Mutating a minibinder against a PTS EIIA type-2 domain

The target is the PTS EIIA type-2 domain-containing protein of Calditerrivibrio nitroreducens.

Target sequence: MQKIFDDPKTILVIEEDFEKSQLIRKVVEYAHAINIIEDIEATYNAVIKRESMCSTAIGDGVAIPHAKLPFVVGVNIIFCYLPNGVDFDAVDHNKVRYLFLILSQEKETTLHLKALAAISKLIKNTSFINQLNGEMEPMRIHSILKECWGQVL

Starting binder sequence: MDEVREAKRFLLEFFKEFDEKDGEVIKQMEIYLERILRNEDEEEAYDEMEDAIFEFLKYRNRRR

Folding the sequences together gives this model.
């Protein structure tokens, strides 16, 4: 858990206007580019399958798309900042600006749940969103996120 | 099934950290999690626990 945001490559900023499924594909492709996954299509399909059951947008601009996969090592999270917002079928009708993609080894079920809980605490119990304040620089975002992540572990 | 029970205990502590209104939401979550423990399929049990997290978070953030 403590190592999840050690690598600043886990921070992504996307300014382009994507539809929901296109955005998920872009973040999955990025996960491949940073060696979290080897199979883009299997990963994308798993995330979309879960998302299609009900939106993972929890309100206030946050979404947590995810999948459990046999070929993933451990639990991995990519934080994606979307300064222009993306429609994510949120019940509060807010566009999503803060996206956490979780890709977990299928047997890491308890750690996967703990990662979901930690993200929830990050959003609700720290000043993370306020400290971001529209910051666009990935290295600065990473510094803020890593500090706040340490507070909820 | 011991790991599933540990996950249930973890989730109950997690929900209690967000209980700002009353104990009724926590009570309903406990009943729901206890029902999940009767599921012999561990993967389904974990999927249901995940759904409980999302339903709880959406409930607290819902705007009407």
């Amino acid at each position: 858990m403590q190592k999840i945001f050690d690598d600043p490559k886990t921070i992504l900023v996307i300014e382009e206007d994507f539809e929901k499924s296109q955005l998920i594909r872009k973040v999955v492709e990025y996960a491949h580019a940073i060696n979290i996954i080897e199979d883009i299509e299997a990963t994308y399909n798993a995330v979309i399958k879960r998302e299609s059951m009900c939106s993972t947008a929890i309100g206030d601009g946050v979404a947590i798309p995810h999948a459990k996969l046999p070929f993933v090592v451990g639990v991995n999270i990519i934080f994606c900042y979307l300064p222009n917002g993306v429609d994510f079928d949120a019940v509060d009708h807010n566009k999503v600006r803060y996206l956490f993609l979780i890709l977990s080894q299928e047997k890491e079920t308890t750690l996967h749940l703990k990662a979901l809980a930690a993200i929830s605490k990050l959003i609700k119990n720290t000043s993370f969103i306020n400290q971001l304040n529209g910051e666009m620089e990935p290295m600065r975002i990473h510094s803020i996120l890593k500090e706040c992540w340490g507070q909820v572990l | 099934m011991d790991e599933v029970r540990e996950a249930k205990r973890f989730l109950l502590e997690f929900f209690k950290e967000f209980d700002e209104k009353d104990g009724e939401v926590i009570k309903q979550m406990e009943i729901y999690l206890e029902r999940i423990l009767r599921n012999e399929d561990e993967e389904e049990a974990y999927d249901e626990m995940e759904d409980a997290i999302f339903e709880f978070l959406k409930y607290r953030n819902r705007r009407r």

All structures and outcomes here are computed predictions, and none has been checked by experiment.

The first step is Y32L, and the predicted verdict is strongly stabilizing for binding. Position 32 lies in the binder's helix 2, where neither tyrosine nor leucine keeps in contact with the target. The binder nevertheless shifts: its Glu3 reaches target Met1 and Leu111, and its Val4 meets target Thr110, while its Phe14 leaves target Ser120 and its Phe18 leaves both Ser120 and Lys124. The smaller leucine may change how the helices settle together, moving the binding face indirectly. This variant becomes the working design.

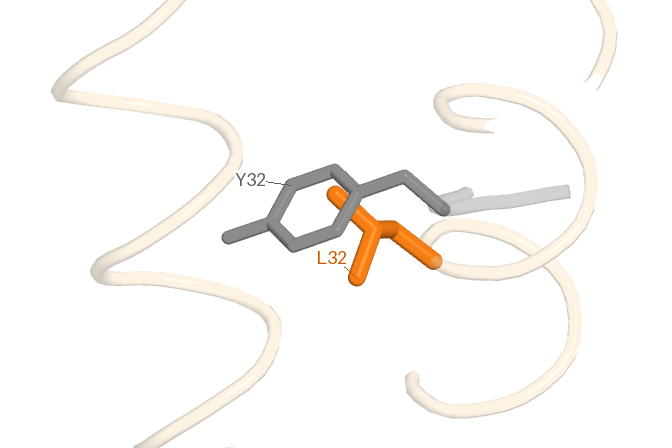
Y32L, with the old binder laid onto the new pose, the old side chain gray and the new one orange; target residues, blue in close-ups, are too distant to appear. Only one of the repeated predictions is pictured each time, with dashes for its possible hydrogen bonds; the text counts only contacts that most of the models share.

With F54Y, predicted affinity is far lower than the working design's. Binder Phe54, in helix 3, nestles among target Thr56, Ile58, His66 and Leu116. Tyrosine keeps these neighbors and adds hydrogen bonds to target His66 and the backbone of Ile64. A hydroxyl must shed water to enter a pocket, and the new bonds may not repay that cost. Phe54 stays.

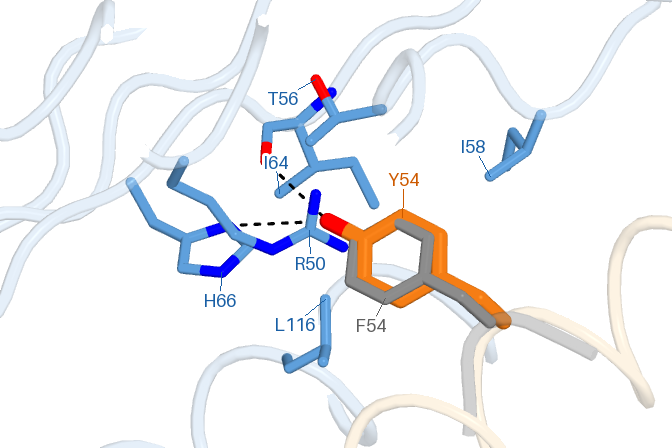
F54Y among target Thr56, Ile58, Ile64, His66 and Leu116.

With I53F+N61T, both in helix 3, the binder is predicted to hold the target more tightly. Binder Ile53 touches target Leu113 and Leu116, whereas the larger phenylalanine spans Ile64, Leu116, Ala117 and Ser120. Binder Asn61 only grazes target Lys124, whereas threonine hydrogen-bonds to the backbone of target Ile58 and rests against Val91 and Asp92. The binder's Lys58 and Arg62 also reach that valine. Fuller packing at either site could explain the gain, and both mutations are carried forward.

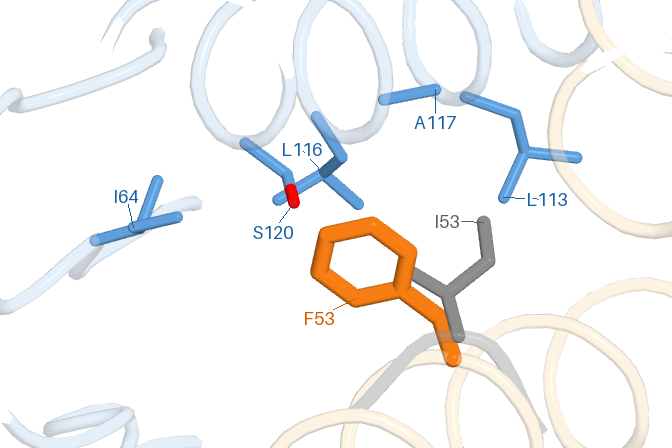
I53F beside target Ile64, Leu113, Leu116, Ala117 and Ser120.

When introduced into the working design, M49F is predicted to impair binding. Both side chains at this helix 3 position lie against target Leu113. Elsewhere, helix 1 picks up contacts, while binder Phe53 loses target Ile64 and Ser120. A rigid ring may fit less easily than flexible methionine and force its neighbors to adjust. Met49 is retained.

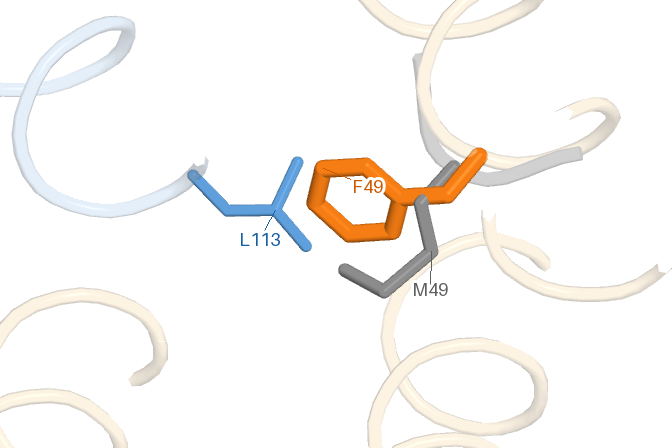
M49F beside target Leu113.

For L11H, the predicted binding outlook is strongly negative. Binder Leu11, in helix 1, touches target Leu113 and Lys114, and histidine keeps only Leu113. Lysine has a long hydrocarbon stem, so this patch probably suits leucine better than a polar ring. New salt bridges to target Lys114 and Lys121 do not rescue the variant, and Leu11 stays.

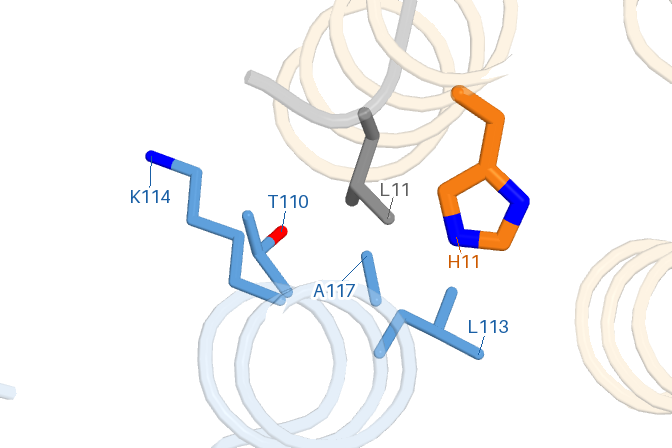
L11H near target Thr110, Leu113, Lys114 and Ala117.

As a result of L37E+R62L, the binder is expected to gain affinity. Its Leu37, in helix 2, only brushes target Thr110, and glutamate there has no lasting contact. At position 62 in helix 3, leucine rests on target Val91, as arginine did. The contacts hardly explain the gain, though a nonpolar partner for valine and a charge facing water are both chemically reasonable. Both mutations join the working design.

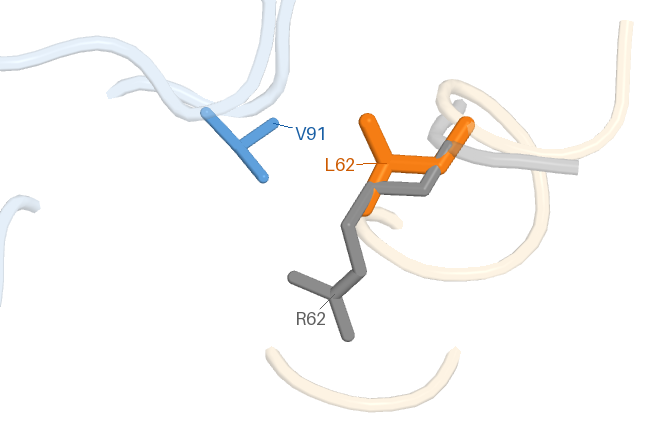
R62L beside target Val91.

The next change is A7N+F18M, and the computed verdict is strongly destabilizing for binding. Both sit in helix 1. Binder Ala7 lies against target Lys114, and asparagine adds a hydrogen bond to it, while neither residue at position 18 engages the target. The binder's Glu3 and Val4 lose their hold on target Met1, Leu111 and Thr110. A larger residue at 7 may lift that end of the helix, but its effect is not isolated. Neither mutation is kept.

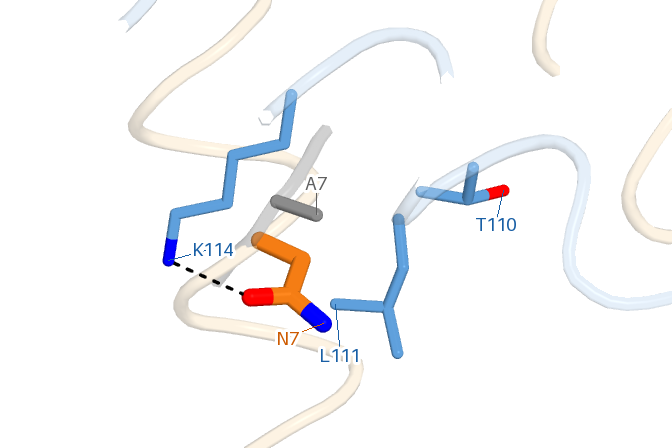
A7N near target Thr110, Leu111 and Lys114.

For K16R+D47E, modelled affinity is similar to the working design's. Binder positions 16, in helix 1, and 47, in helix 3, have no persistent target contact before or after. Each also keeps its charge, which probably helps explain the indifference. The working design is unchanged.

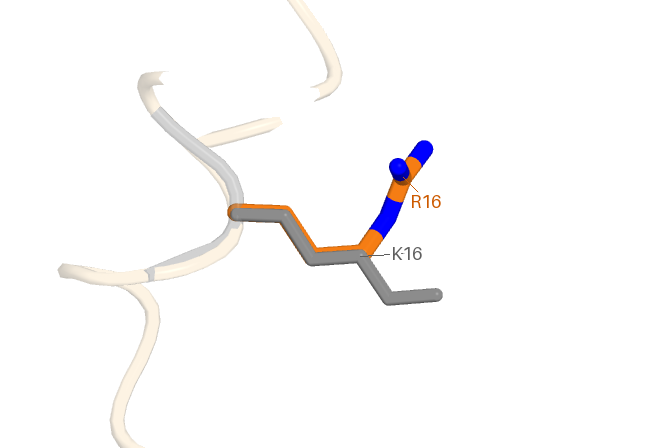
K16R, with no target residue near enough to be drawn.

Carrying F18M+E48L, the binder is predicted to hold the target more loosely. This time its Met18 reaches target Ser120 and Lys124, which Phe18 does not, while position 48 in helix 3 remains out of contact. At the start of helix 1, the contacts with target Met1, Thr110 and Leu111 again disappear. That trade may be unfavorable, or leucine may be poorly suited to a site that held a charge. The pair is dropped.

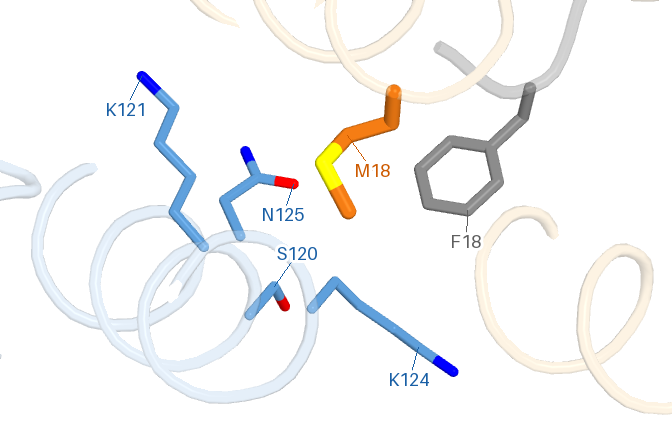
F18M near target Ser120, Lys121, Lys124 and Asn125, with the old binder laid onto the new pose.

Introducing E6K+F18M impairs predicted binding. Neither helix 1 position has a stable target contact before or after, and binder Phe53 slips away from target Ile64, which is too little to explain the result. Reversing the charge at 6 might be unwelcome on a helix facing several target lysines. However, every variant containing F18M has fared worse, so the methionine may contribute. Neither is adopted.

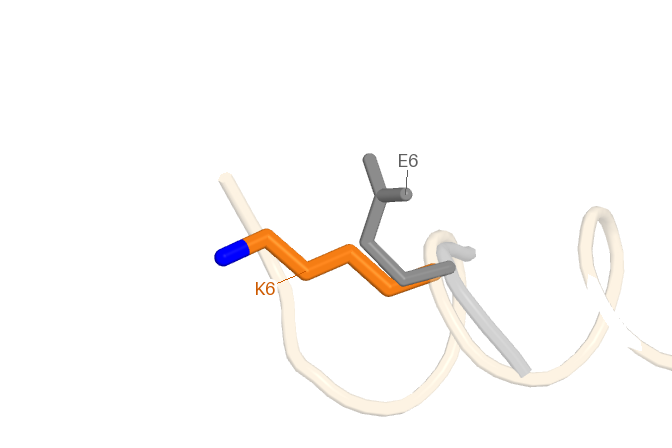
E6K, with no target residue near enough to be drawn.

The computed outlook for L62I is neutral. Leucine and isoleucine both meet target Val91 from the end of helix 3, suggesting that this contact tolerates either branching pattern. Leu62 remains in the working design.

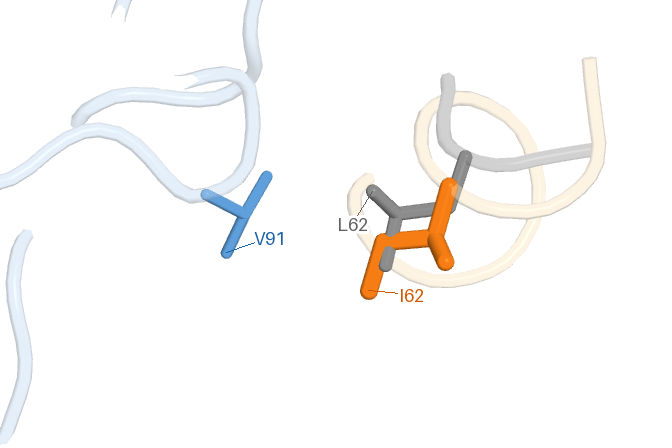
L62I beside target Val91.

As a result of I36V+F54E, much of the predicted affinity is lost. In the working design, Ile36 of helix 2 touches target Thr109, and Phe54 fills the site lined by target Thr56, Ile58, His66 and Leu116. The variant cannot be placed reliably on the target, so its contacts are unknown. Putting a charge into that largely nonpolar site is the likelier cause, although shortening residue 36 may add to it. Both are discarded.

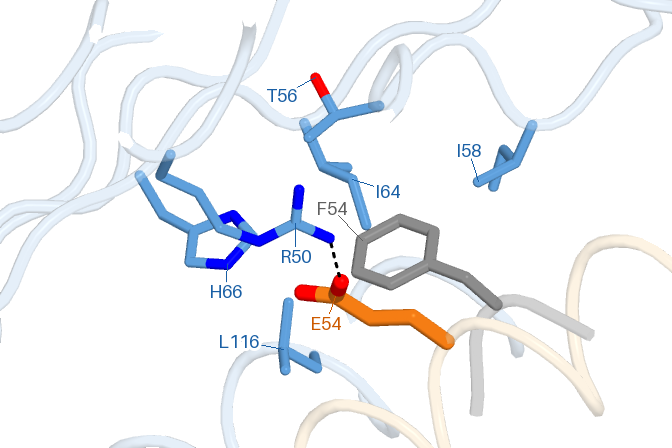
F54E with target Arg50, Thr56, Ile58, Ile64, His66 and Leu116.

For F10L+I36M, the modelled verdict is strongly destabilizing for binding. Binder Phe10, in helix 1, stretches across target Lys114, Ala117, Ala118 and Lys121, but leucine reaches only Lys114. Binder Met36 gives up the contact with target Thr109, and the whole binder shifts. Small alanines leave room on a helix for a broad ring, so leucine may underfill this surface, though the two mutations cannot be judged separately. Phe10 and Ile36 stay.

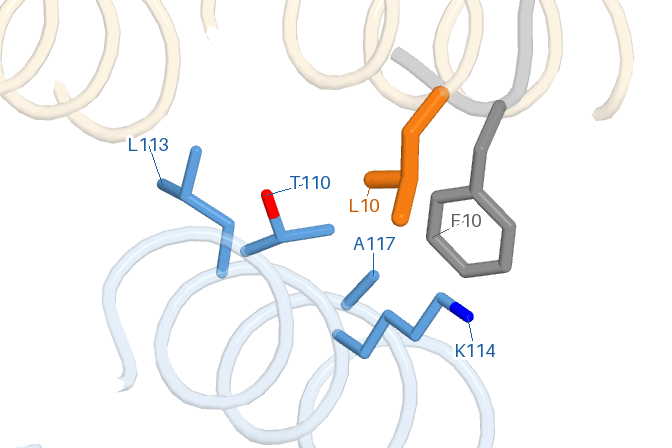
F10L near target Thr110, Leu113, Lys114 and Ala117, with the old binder laid onto the new pose.

With F53E, expected affinity is far below the working design's. Binder Phe53 covers target Ile64, Leu116, Ala117 and Ser120, and with glutamate no trustworthy bound arrangement emerges. Here a single mutation is responsible, probably because a carboxylate loses its water on this patch without finding a countercharge. Phe53 is kept.

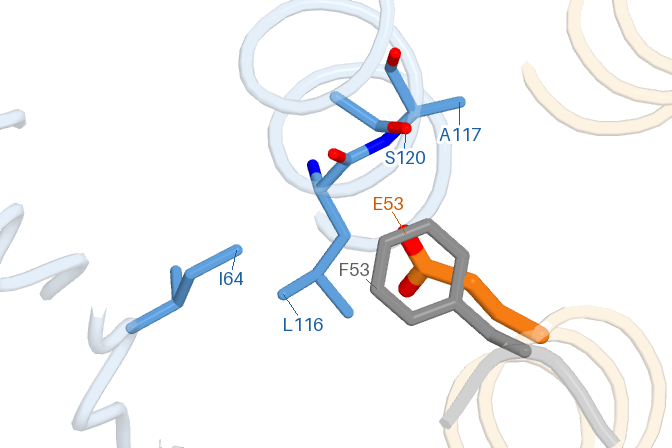
F53E with target Ile64, Leu116, Ala117 and Ser120, the variant laid onto the earlier design's pose.

The M49K+F53Y variant is predicted to bind far more loosely. It has no dependable placement, so only the old contacts can guide us. Lysine brings a charge to where binder Met49 meets target Leu113, and tyrosine brings a hydroxyl to the patch around target Leu116. Either could disrupt the nonpolar center of the interface, and neither is carried forward.

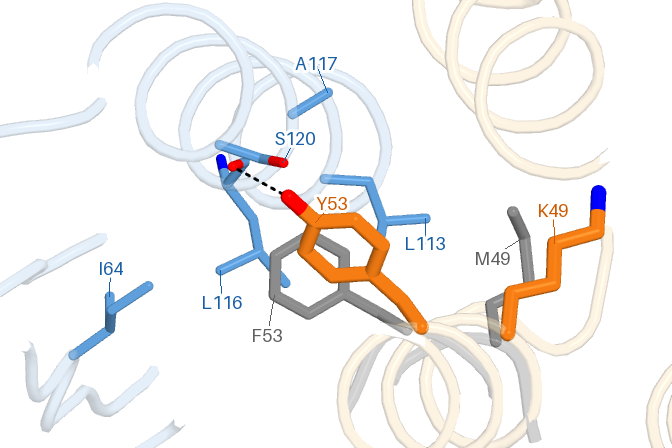
M49K+F53Y with target Ile64, Leu113, Leu116, Ala117 and Ser120.

When placed in the working design, E3D+E42M is predicted to impair binding severely. Binder Glu3, in helix 1, hydrogen-bonds to the backbone of target Met1 and touches Leu111, while the shorter aspartate merely skims Thr110. Binder Glu42, in helix 3, forms a salt bridge with target Lys68 and a hydrogen bond with Thr109, and methionine keeps neither. Lost reach at one site and lost charge at the other could both matter. The glutamates stay.

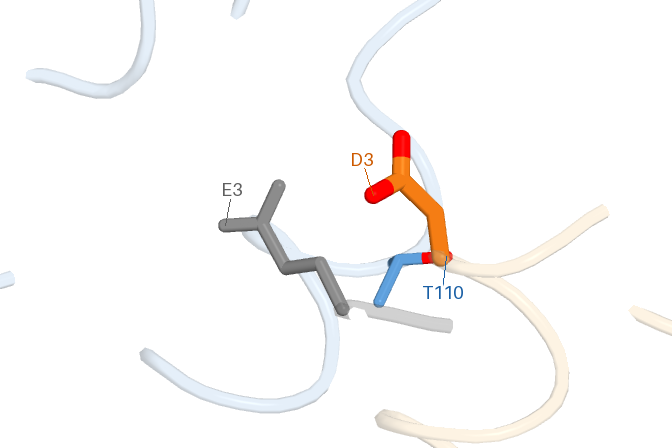
E3D near target Thr110, with the old binder laid onto the new pose.

For E3R+F53W, the modelled outlook is strongly negative. Binder Arg3 trades target Met1 and Leu111 for hydrogen bonds to Thr109 and the backbone of Lys107. Tryptophan keeps the same partners as binder Phe53, yet the binder's Val4, Ala7 and Phe10 all lose packing. The bulkier ring may wedge helix 1 away, or arginine may redirect it. The pair is set aside.

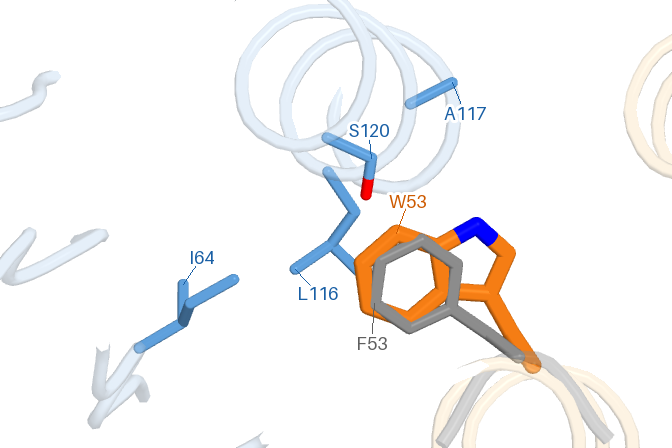
F53W beside target Ile64, Leu116, Ala117 and Ser120.

As a result of L11F+Y46L, a large loss of affinity is expected. Binder Tyr46, in helix 3, lies against target Lys68, Thr109, His112 and Leu113 and hydrogen-bonds to that histidine, whereas leucine retains only Thr109. Binder Phe11 keeps target Leu113 but loses Lys114, and the binder moves. Losing tyrosine's ring and hydroxyl is a plausible cause, as is crowding at 11. Neither mutation is retained.

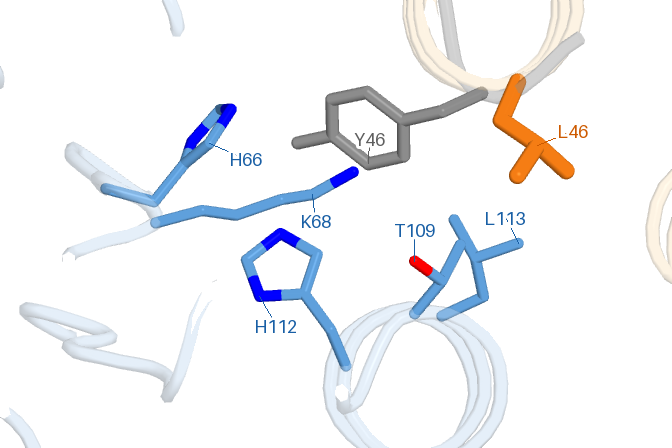
Y46L among target His66, Lys68, Thr109, His112 and Leu113.

The next step is F53M, and the predicted verdict is neutral for binding. Methionine keeps target Leu116 and Ala117 but gives up Ile64 and Ser120. This suggests that nonpolar coverage of Leu116 and Ala117 matters more than an aromatic ring. The working design keeps Phe53.

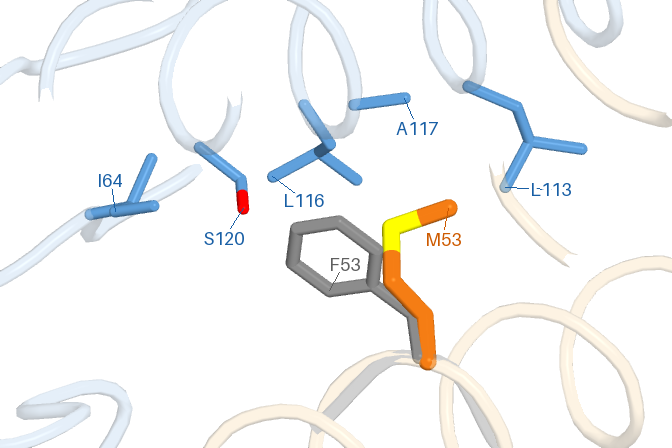
F53M beside target Ile64, Leu113, Leu116, Ala117 and Ser120.

The best design overall carries Y32L+L37E+I53F+N61T+R62L. Its interface is modelled with confidence, and it is predicted to bind far better than the starting binder.

Final binder sequence: MDEVREAKRFLLEFFKEFDEKDGEVIKQMEILLERIERNEDEEEAYDEMEDAFFEFLKYRTLRR

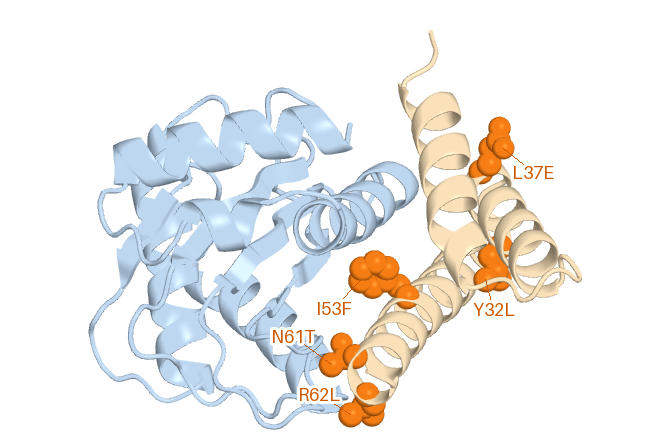
The whole final complex, with the target pale blue, the binder pale orange and side chains that differ from the start as orange spheres.

The predictions favor a binder that covers the target helix around Leu113, Leu116 and Ala117, and the neighboring site at Ile58 and His66, with well-fitted nonpolar side chains. On binder helix 3, that means methionine at 49, phenylalanine or methionine at 53, and phenylalanine at 54. On helix 1, the favored designs keep Phe10, Leu11 and Phe14, with a small alanine at 7. Leucine at 32 is strongly preferred to tyrosine, although it lies outside the interface.

Around this center, the predictions favor polar groups that reach specific partners: binder Glu3 to the target's Met1 backbone, Glu42 to target Lys68 and Thr109, Tyr46 to target His112, and Thr61 to the target's Ile58 backbone. The evidence for these comes from paired mutations, and the salt bridge from binder Glu50 to target Arg50 is never probed. Leucine or isoleucine at binder position 62 suits target Val91.

The predictions disfavor charged or polar replacements in the center, even an added hydroxyl at 54, as well as a ring at 49 and possibly a larger one at 53. A new hydrogen bond or salt bridge is not enough reason to keep a mutation, since many variants gain one and are still predicted to bind less well.